Side chain swaps in a nanobody against a DUF4249 family protein

The surface this nanobody covered was a patch of beta strands and their neighbouring loops on a DUF4249 family protein from Ignavibacteria. The strands displayed aromatic rings alongside lysine and arginine, and the loops mixed small residues with larger polar and charged ones. All structures and binding outcomes here were computed by a model, and none was measured.

The target sequence: MKKFLEILLITTMLLFFSLSCREEVIEPNIFVENVNDPVQLNERNSYTFLLNANSFSMDLTVFPFINSSRSRISVTLIDYQAGYAKLTIQDYDNRERYTYFAAEDISLYTDIIDGYIPESVIIRTEDFSGKIKIELRKSL

The starting nanobody: QVQLVESGGGLVQPGGRLRLSCAASGFTSTPSIVVWYRQSPGTERELVAAIFSKGDSTDYGDSVKGRFTISRDNAKTTVYLEMNSLKPEDTATYYCSAQHPLKQYWGRGTQVTVSS

A model of the two together, with the target as the first chain:
């Protein structure tokens, strides 16, 4: 992901907190050049999945390098049109410990994953159209 | 205040059928997705079926595909799980969950027992 994109997203969030006590939608800053060609960044304690989908079905399993039993999942979805994306997280015993479905615009969903180390992340889409970002990061 | 209340569970013989209901109240808008999960003692929670607010999209767990049907009452905020050809391995507590994009809500569950 480009450094400029990360700075822009952070700046937008900071402006929300500094400018108003009013609720404001934080727009995701997702840039993926190719349609139906997911981009993955699988780094130490940080996994990022990006997809610009047009009627796209896929089933992807990834093994993140998270060395902690406490992590944060984040999902952003813009320009949603159809279908859905399904996120599943399994532990080292192949137990499905977390399931989340994305099927509408999502400014920023976050949740804490606690009590197990994520062994695998399964991302499935079914006739999915939209721009989605999924992050899994070690939480302090 | 958001509530999800499951009903329709009970005791049924193998090959029988049941219809579960998930009544939702307190939502300011229709949840994006409603999901049925089930759990037996000593096992992990299993996805049974999901229904999405947009279109007629559904998703089913492999063990119930072809036997169970999820649906929604457009005049009410009620989601149904119609269970046909029930088997002893379908015995579980069935939970309704609703996703409103920034939060996930859970019901208290209803027991389904399939036994001869």
């Amino acid at each position: 992901m480009k450094k400029f994109l990360e700075i822009l997203l952070i700046t937008t969030m900071l402006l929300f907190f500094s400018l108003s006590c009013r609720e404001e939608v934080i727009e995701p800053n997702i840039f993926v050049e190719n349609v139906n060609d997911p981009v993955q960044l699988n780094e130490r304690n940080s996994y990022t999945f990006l997809l610009n989908a047009n009627s796209f079905s896929m089933d992807l399993t990834v093994f993140p390098f998270i060395n902690s039993s406490r992590s944060r999942i984040s999902v952003t979805l813009i320009d949603y049109q159809a279908g859905y994306a399904k996120l599943t997280i399994q532990d080292y015993d192949n137990r499905e410990r977390y399931t989340y479905f994305a099927a509408e615009d999502i400014s920023l969903y976050t949740d804490i994953i606690d009590g197990y180390i994520p062994e695998s992340v399964i991302i499935r889409t079914e006739d999915f159209s939209g721009k989605i970002k999924i992050e899994l990061r070690k939480s302090l | 205040q958001v509530q999800l209340v499951e009903s329709g569970g009970g005791l049924v013989q193998p090959g029988g059928r049941l219809r579960l209901s998930c009544a939702a109240s307190g939502f300011t808008s229709t949840p994006s997705i409603v999901v049925w999960y089930r759990q037996s003692p000593g096992t992990e929670r299993e996805l049974v079926a999901a229904i999405f607010s947009k279109g007629d999209s559904t998703d089913y767990g492999d063990s119930v595909k072809g036997r169970f049907t999820i649906s929604r009452d457009n005049a009410k905020t009620t989601v149904y799980l119609e269970m046909n050809s029930l088997k002893p391995e379908d015995t579980a507590t069935y939970y309704c969950s609703a996703q409103h994009p920034l939060k996930q809500y859970w019901g208290r569950g209803t027991q389904v027992t399939v036994s001869s």

Residues are numbered sequentially along each chain, without an antibody numbering scheme. At the start, the nanobody's I33, V35, L47, A50, F52 and D59 gathered around the target's F101. Its CDR1 loop also reached the target's E104, CDR2 lay against Y80 and Y84, and CDR3 made hydrogen bonds along the strand bearing F101. Each design was made from, and compared with, the best one so far, called the baseline.

The first design carried F52->W in CDR2, and computed binding went down. The phenylalanine had rested against the target's Y84, F101 and A103. With tryptophan, the nanobody could not be placed reliably on the target, so there were no new contacts to inspect. The larger ring may have been too much for the space between those residues.

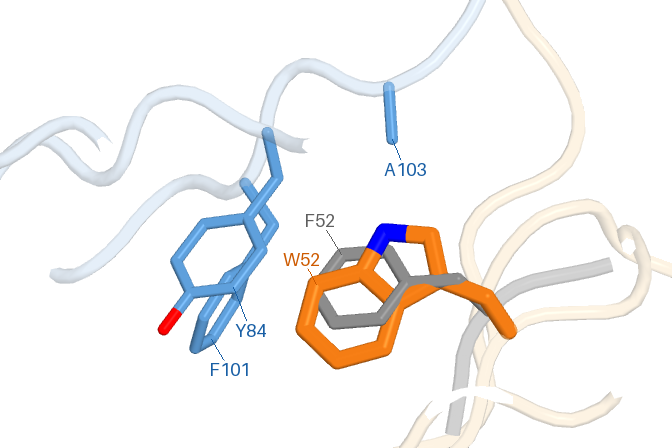
F52->W near the target's Y84, F101 and A103, with the old side chain in gray, the new one in orange and target residues in blue. In every panel, a dashed line is a polar contact in that particular model; a bond that most other predictions lack is treated as absent in the text.

With F52->V at the same position, predicted binding was far stronger. Valine stayed against the target's Y84 and A103 and gave up F101. Elsewhere, the nanobody's K54 gained packing with the target's Q81, S57 with Y84 and L102 with Y109, although the backbone of its P101 lost a hydrogen bond to the target's Y100. A plausible reading is that a compact hydrophobic side chain let the surrounding loops settle closer, which would also fit the tryptophan result. This design became the baseline.

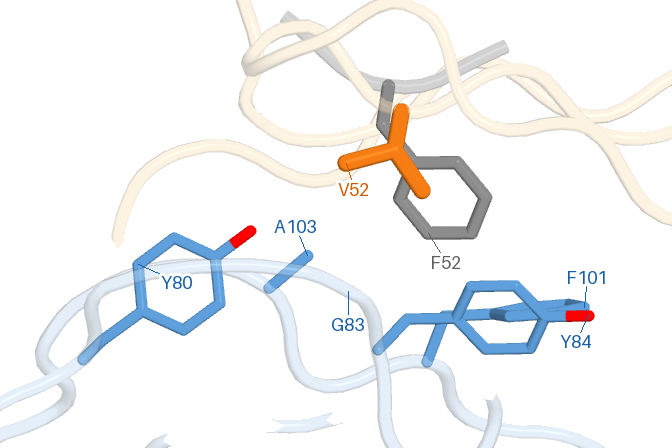
F52->V with the target's Y80, G83, Y84, F101 and A103.

Q99->L, in CDR3, was predicted to be deleterious. Glutamine had lain against the target's Y100 while hydrogen bonding to the backbone of F101. Leucine kept the Y100 contact, but its side chain has no polar atoms to offer a backbone. The missing hydrogen bond was the likely cost, and glutamine stayed.

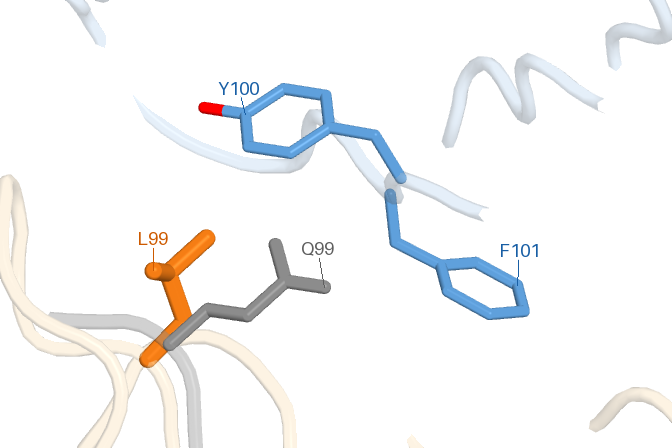
Q99->L beside the target's Y100 and F101.

The pair D59->Y/H100->N ranked lower than the baseline. The nanobody's D59 had formed salt bridges with the target's K86 and R124 and a hydrogen bond with Y84. Tyrosine leaned on Y84, K86 and F101 but made none of those polar links. Nanobody position 100 only grazed the target's E104, as either histidine or asparagine, while nearby P101 picked up the target's I106 and L102 let go of Y109. Removing a negative charge beside basic residues seemed the likelier cause, though the swaps were not tested apart.

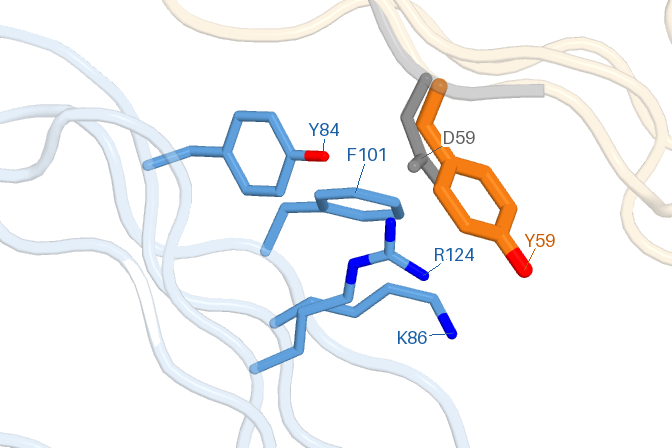
D59->Y among the target's Y84, K86, F101 and R124.

Computed binding went down with Q99->L/P101->D. Leucine again lacked the hydrogen bond to the target's F101 backbone, and this time it lost the packing on Y100 too. Aspartate, like the proline before it, hardly met the target's E104, where a second negative charge would probably be unwelcome. The nanobody's K54 also came away from the target's Q81, and its L102 from Y109. Since Q99->L had ranked lower alone, the aspartate's share was unclear.

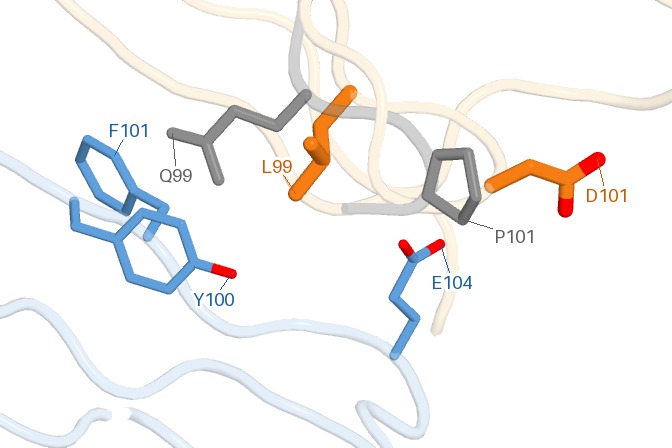
Q99->L/P101->D with the target's Y100, F101 and E104.

Next came S32->R/P101->R, which was expected to hurt. The nanobody's S32 had sat against the target's E104 and hydrogen bonded to it. Arginine looks like a natural partner for glutamate, yet neither new side chain formed a salt bridge. R32 merely brushed the target's Y80, A103 and E104, and R101 remained at the fringe of E104. The nanobody's I33 gained the target's A103, while K54 lost its packing on Q81. Opposite charge nearby was apparently a poor trade for a short, well placed hydrogen bond.

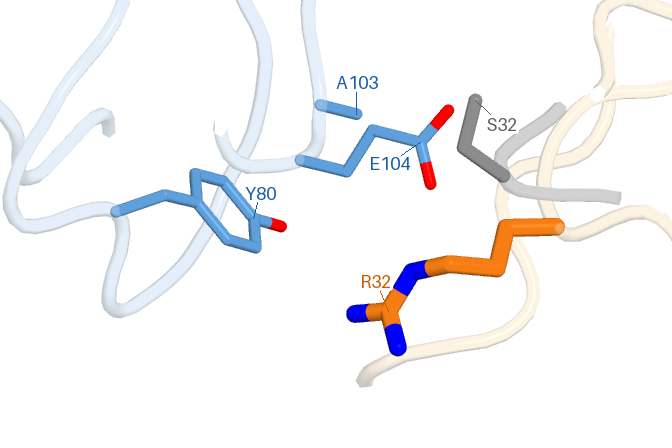
S32->R near the target's Y80, A103 and E104.

The single swap L102->F was predicted to be neutral. Leucine had packed against the target's Y109, whereas phenylalanine skimmed S107, L108 and Y109, and the nanobody's I33 gained a contact with the target's A103. Either these small changes offset each other or this part of CDR3 was fairly tolerant. The baseline kept its leucine.

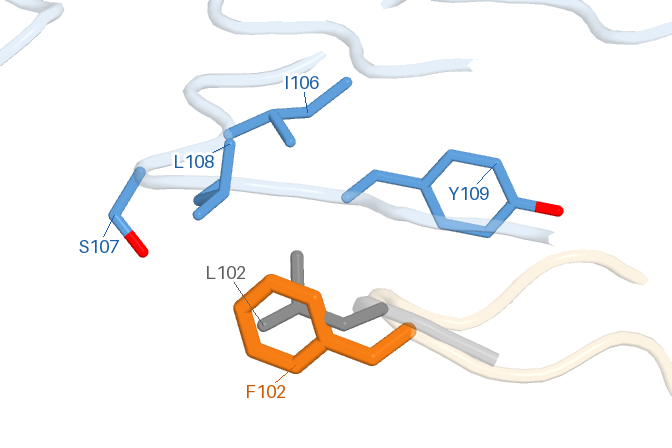
L102->F alongside the target's I106, S107, L108 and Y109.

Predicted binding was far weaker for V52->L/Q99->Y. The swaps replaced the valine that touched the target's Y84 and A103 and the glutamine that held the F101 backbone. No dependable arrangement of the complex emerged, so contacts could not explain the drop. Both swaps added bulk, and crowding at either site was possible.

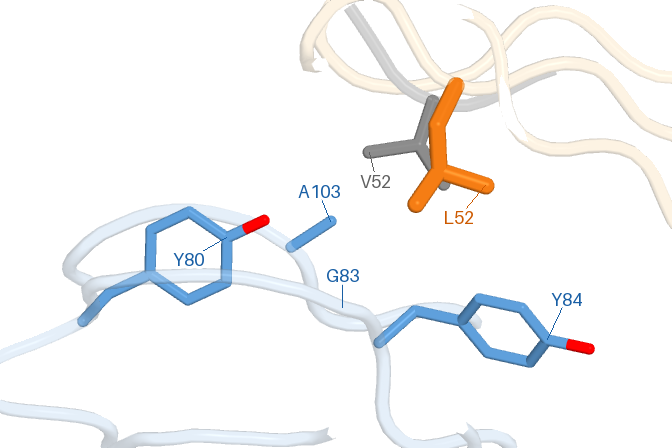
V52->L with the target's Y80, G83, Y84 and A103.

The CDR3 pair P101->G/Q104->V ranked far higher. Proline had made only glancing contact with the target's E104, but glycine formed a hydrogen bond to it through its backbone. Proline has no backbone NH to donate and restricts the shape of a loop, so glycine may have supplied both the donor and the freedom to aim it. Aspartate and arginine also have that NH but had not made the bond, which suggests that flexibility or small size mattered. At nanobody position 104, glutamine had had no lasting contact, and valine lightly touched the target's Y109. The gain could not be assigned to either swap alone, and both joined V52 in the new baseline.

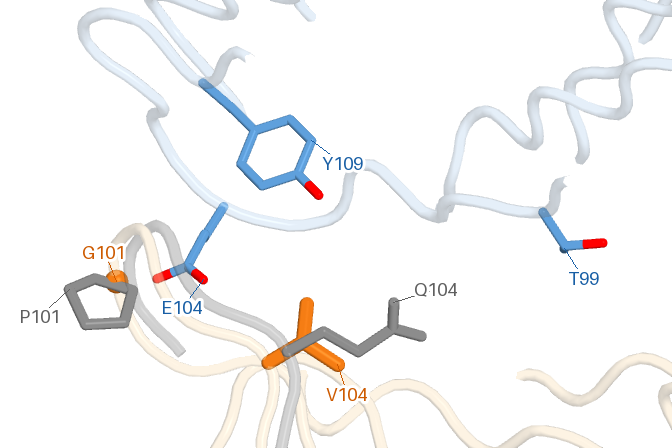
P101->G/Q104->V with the target's T99, E104 and Y109.

With S32->N/Q99->Y, computed binding fell sharply. Asparagine exchanged serine's hydrogen bond to the target's E104 for bonds to Y80 and the backbone of A103. Tyrosine packed against the target's Y100 and F101, as glutamine had, but without the backbone hydrogen bond. The changes spread: the nanobody's D59 lost its hydrogen bond to the target's Y84, L102 left Y109, and K54 traded its bond to the Q81 backbone for one between its own backbone and that of G83. Both designs containing Q99->Y had now ranked far lower, which cast suspicion on the tyrosine without isolating it.

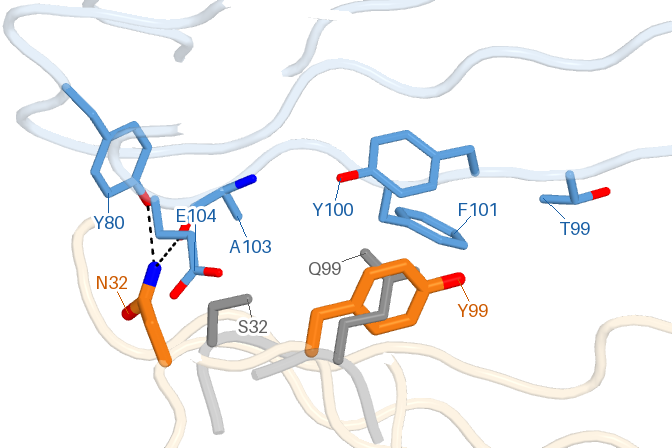
S32->N/Q99->Y with the target's Y80, Y100, F101, A103 and E104.

K54->W/L102->M was predicted to be deleterious. Lysine had lain along the target's Y80 and Q81 and hydrogen bonded to the Q81 backbone, while tryptophan sat on A82 and G83 instead. Methionine shifted from the target's Y109 to I106, S107 and L108. The target's A103 also lost contact with the nanobody's V52 and gained it with I33. Both new side chains found something to rest on, but that packing seemingly did not repay what was displaced.

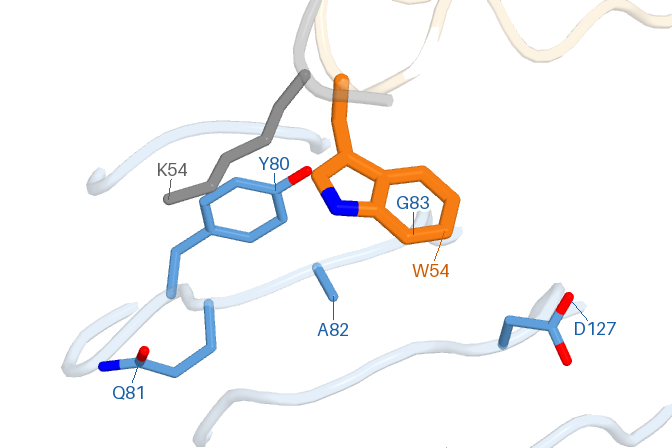
K54->W near the target's Y80, Q81, A82, G83 and D127.

The design with V35->W/H100->K ranked far lower. V35 had been part of the hydrophobic cluster around the target's F101, and tryptophan, for all its size, scarcely reached that ring. Lysine at nanobody position 100 stayed as marginal to the target's E104 as histidine had been. The likeliest inference is that an indole could not fit where valine had, although the contacts changed little for so large a drop.

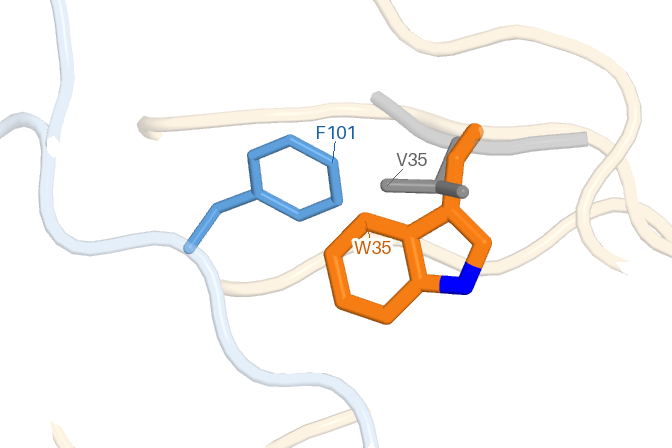
V35->W beside the target's F101.

For I33->V/S57->R, computed binding went up. Valine preserved isoleucine's contact with the target's F101. Serine had been only just in reach of the target's G83 and Y84 in the baseline, whereas arginine lay against both and extended to D127, forming a salt bridge. The nanobody's L47 also gained the target's T99, while K54 lost its hold on Q81. Unlike the arginines tried at positions 32 and 101, this one reached an acidic partner, which plausibly explained the gain, though V33 may have contributed. Both swaps were carried into the baseline.

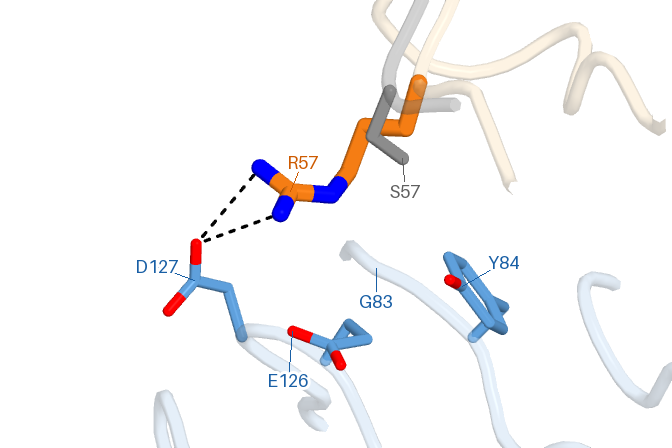
S57->R with the target's G83, Y84, E126 and D127.

Predicted binding was weaker with V35->I/D59->Q. Isoleucine still packed against the target's F101. Glutamine hydrogen bonded to the target's Y84 and K86, but being neutral, it could not keep aspartate's salt bridges to K86 and R124. Packing was also lost between the nanobody's L47, V52 and R57 and the target's T99, A103 and Y84, respectively. Together with the earlier tyrosine at position 59, this suggested that the charge itself mattered, with the caveat that each replacement came with a second swap.

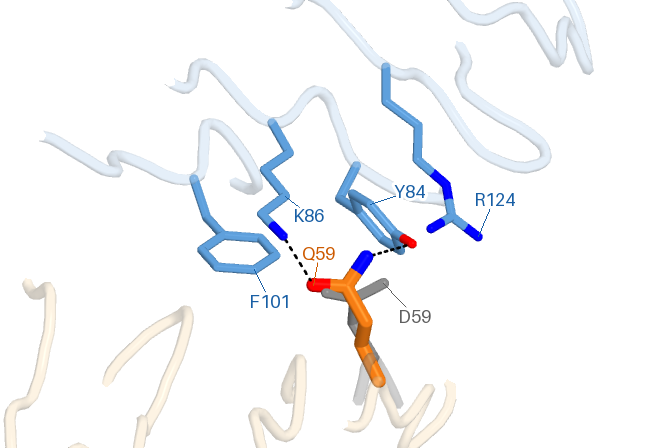
D59->Q among the target's Y84, K86, F101 and R124.

Q99->L was then tried on the current baseline, where it was expected to hurt. Leucine matched glutamine's packing against the target's Y100 and F101 but lost the hydrogen bond to the F101 backbone. In the nanobody's framework, E44 stopped packing on the target's R95 and L47 on T99. The same single swap had now ranked lower in two backgrounds, supporting the inference that packing alone was not enough here.

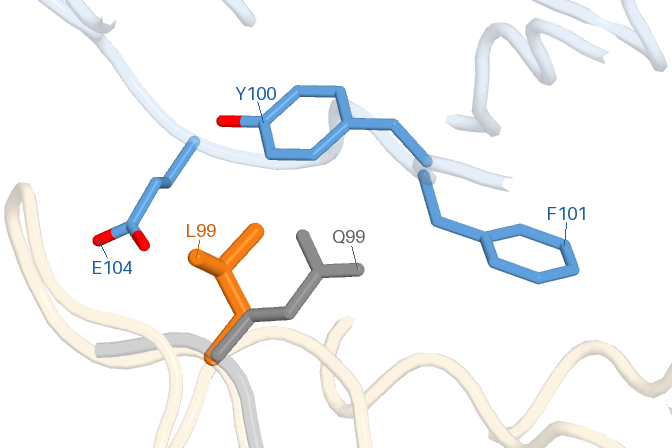
Q99->L with the target's Y100, F101 and E104.

The best design overall was therefore the one carrying I33->V/F52->V/S57->R/P101->G/Q104->V. It ranked far higher than the start, and its interface was predicted with confidence.

Its sequence: QVQLVESGGGLVQPGGRLRLSCAASGFTSTPSVVVWYRQSPGTERELVAAIVSKGDRTDYGDSVKGRFTISRDNAKTTVYLEMNSLKPEDTATYYCSAQHGLKVYWGRGTQVTVSS

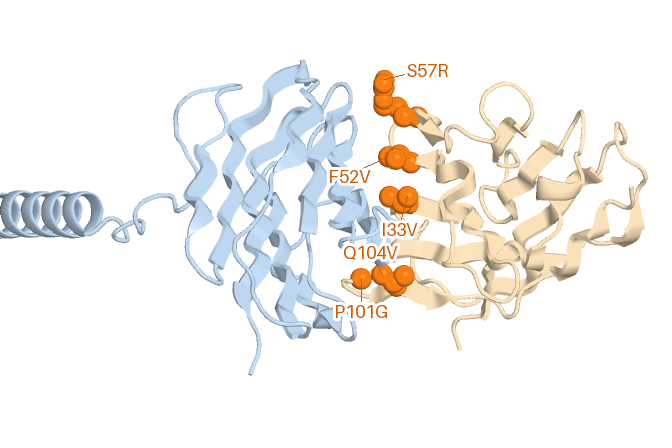
The whole final complex, with the target in pale blue, the nanobody in pale orange and the side chains that differ from the start as orange spheres.

The predictions favored a binder that surrounded the target's F101 with modest hydrophobic side chains, here V33, V35, L47 and A50, and set a compact valine at position 52 against the target's Y84 and A103. That valine was the only gain traced to a single swap. Around this core, they favored closely matched polar partners: serine at 32 for the target's E104, glutamine at 99 for the F101 backbone, aspartate at 59 for K86 and R124, and arginine at 57 for D127. In CDR3 they favored glycine at 101 together with valine at 104. In the final model that valine packed against the target's Y100 and Y109, while the glycine's hydrogen bond was no longer evident, so the pair's value may have lain in loop shape and packing.

What the predictions disfavored was aromatic bulk at binder position 52 and probably at 35, and trading a hydrogen bond or salt bridge at 54, 59 or 99 for packing alone. Designs that added charge at 32, 100 or 101, where it found no firm partner on the target, also ranked lower.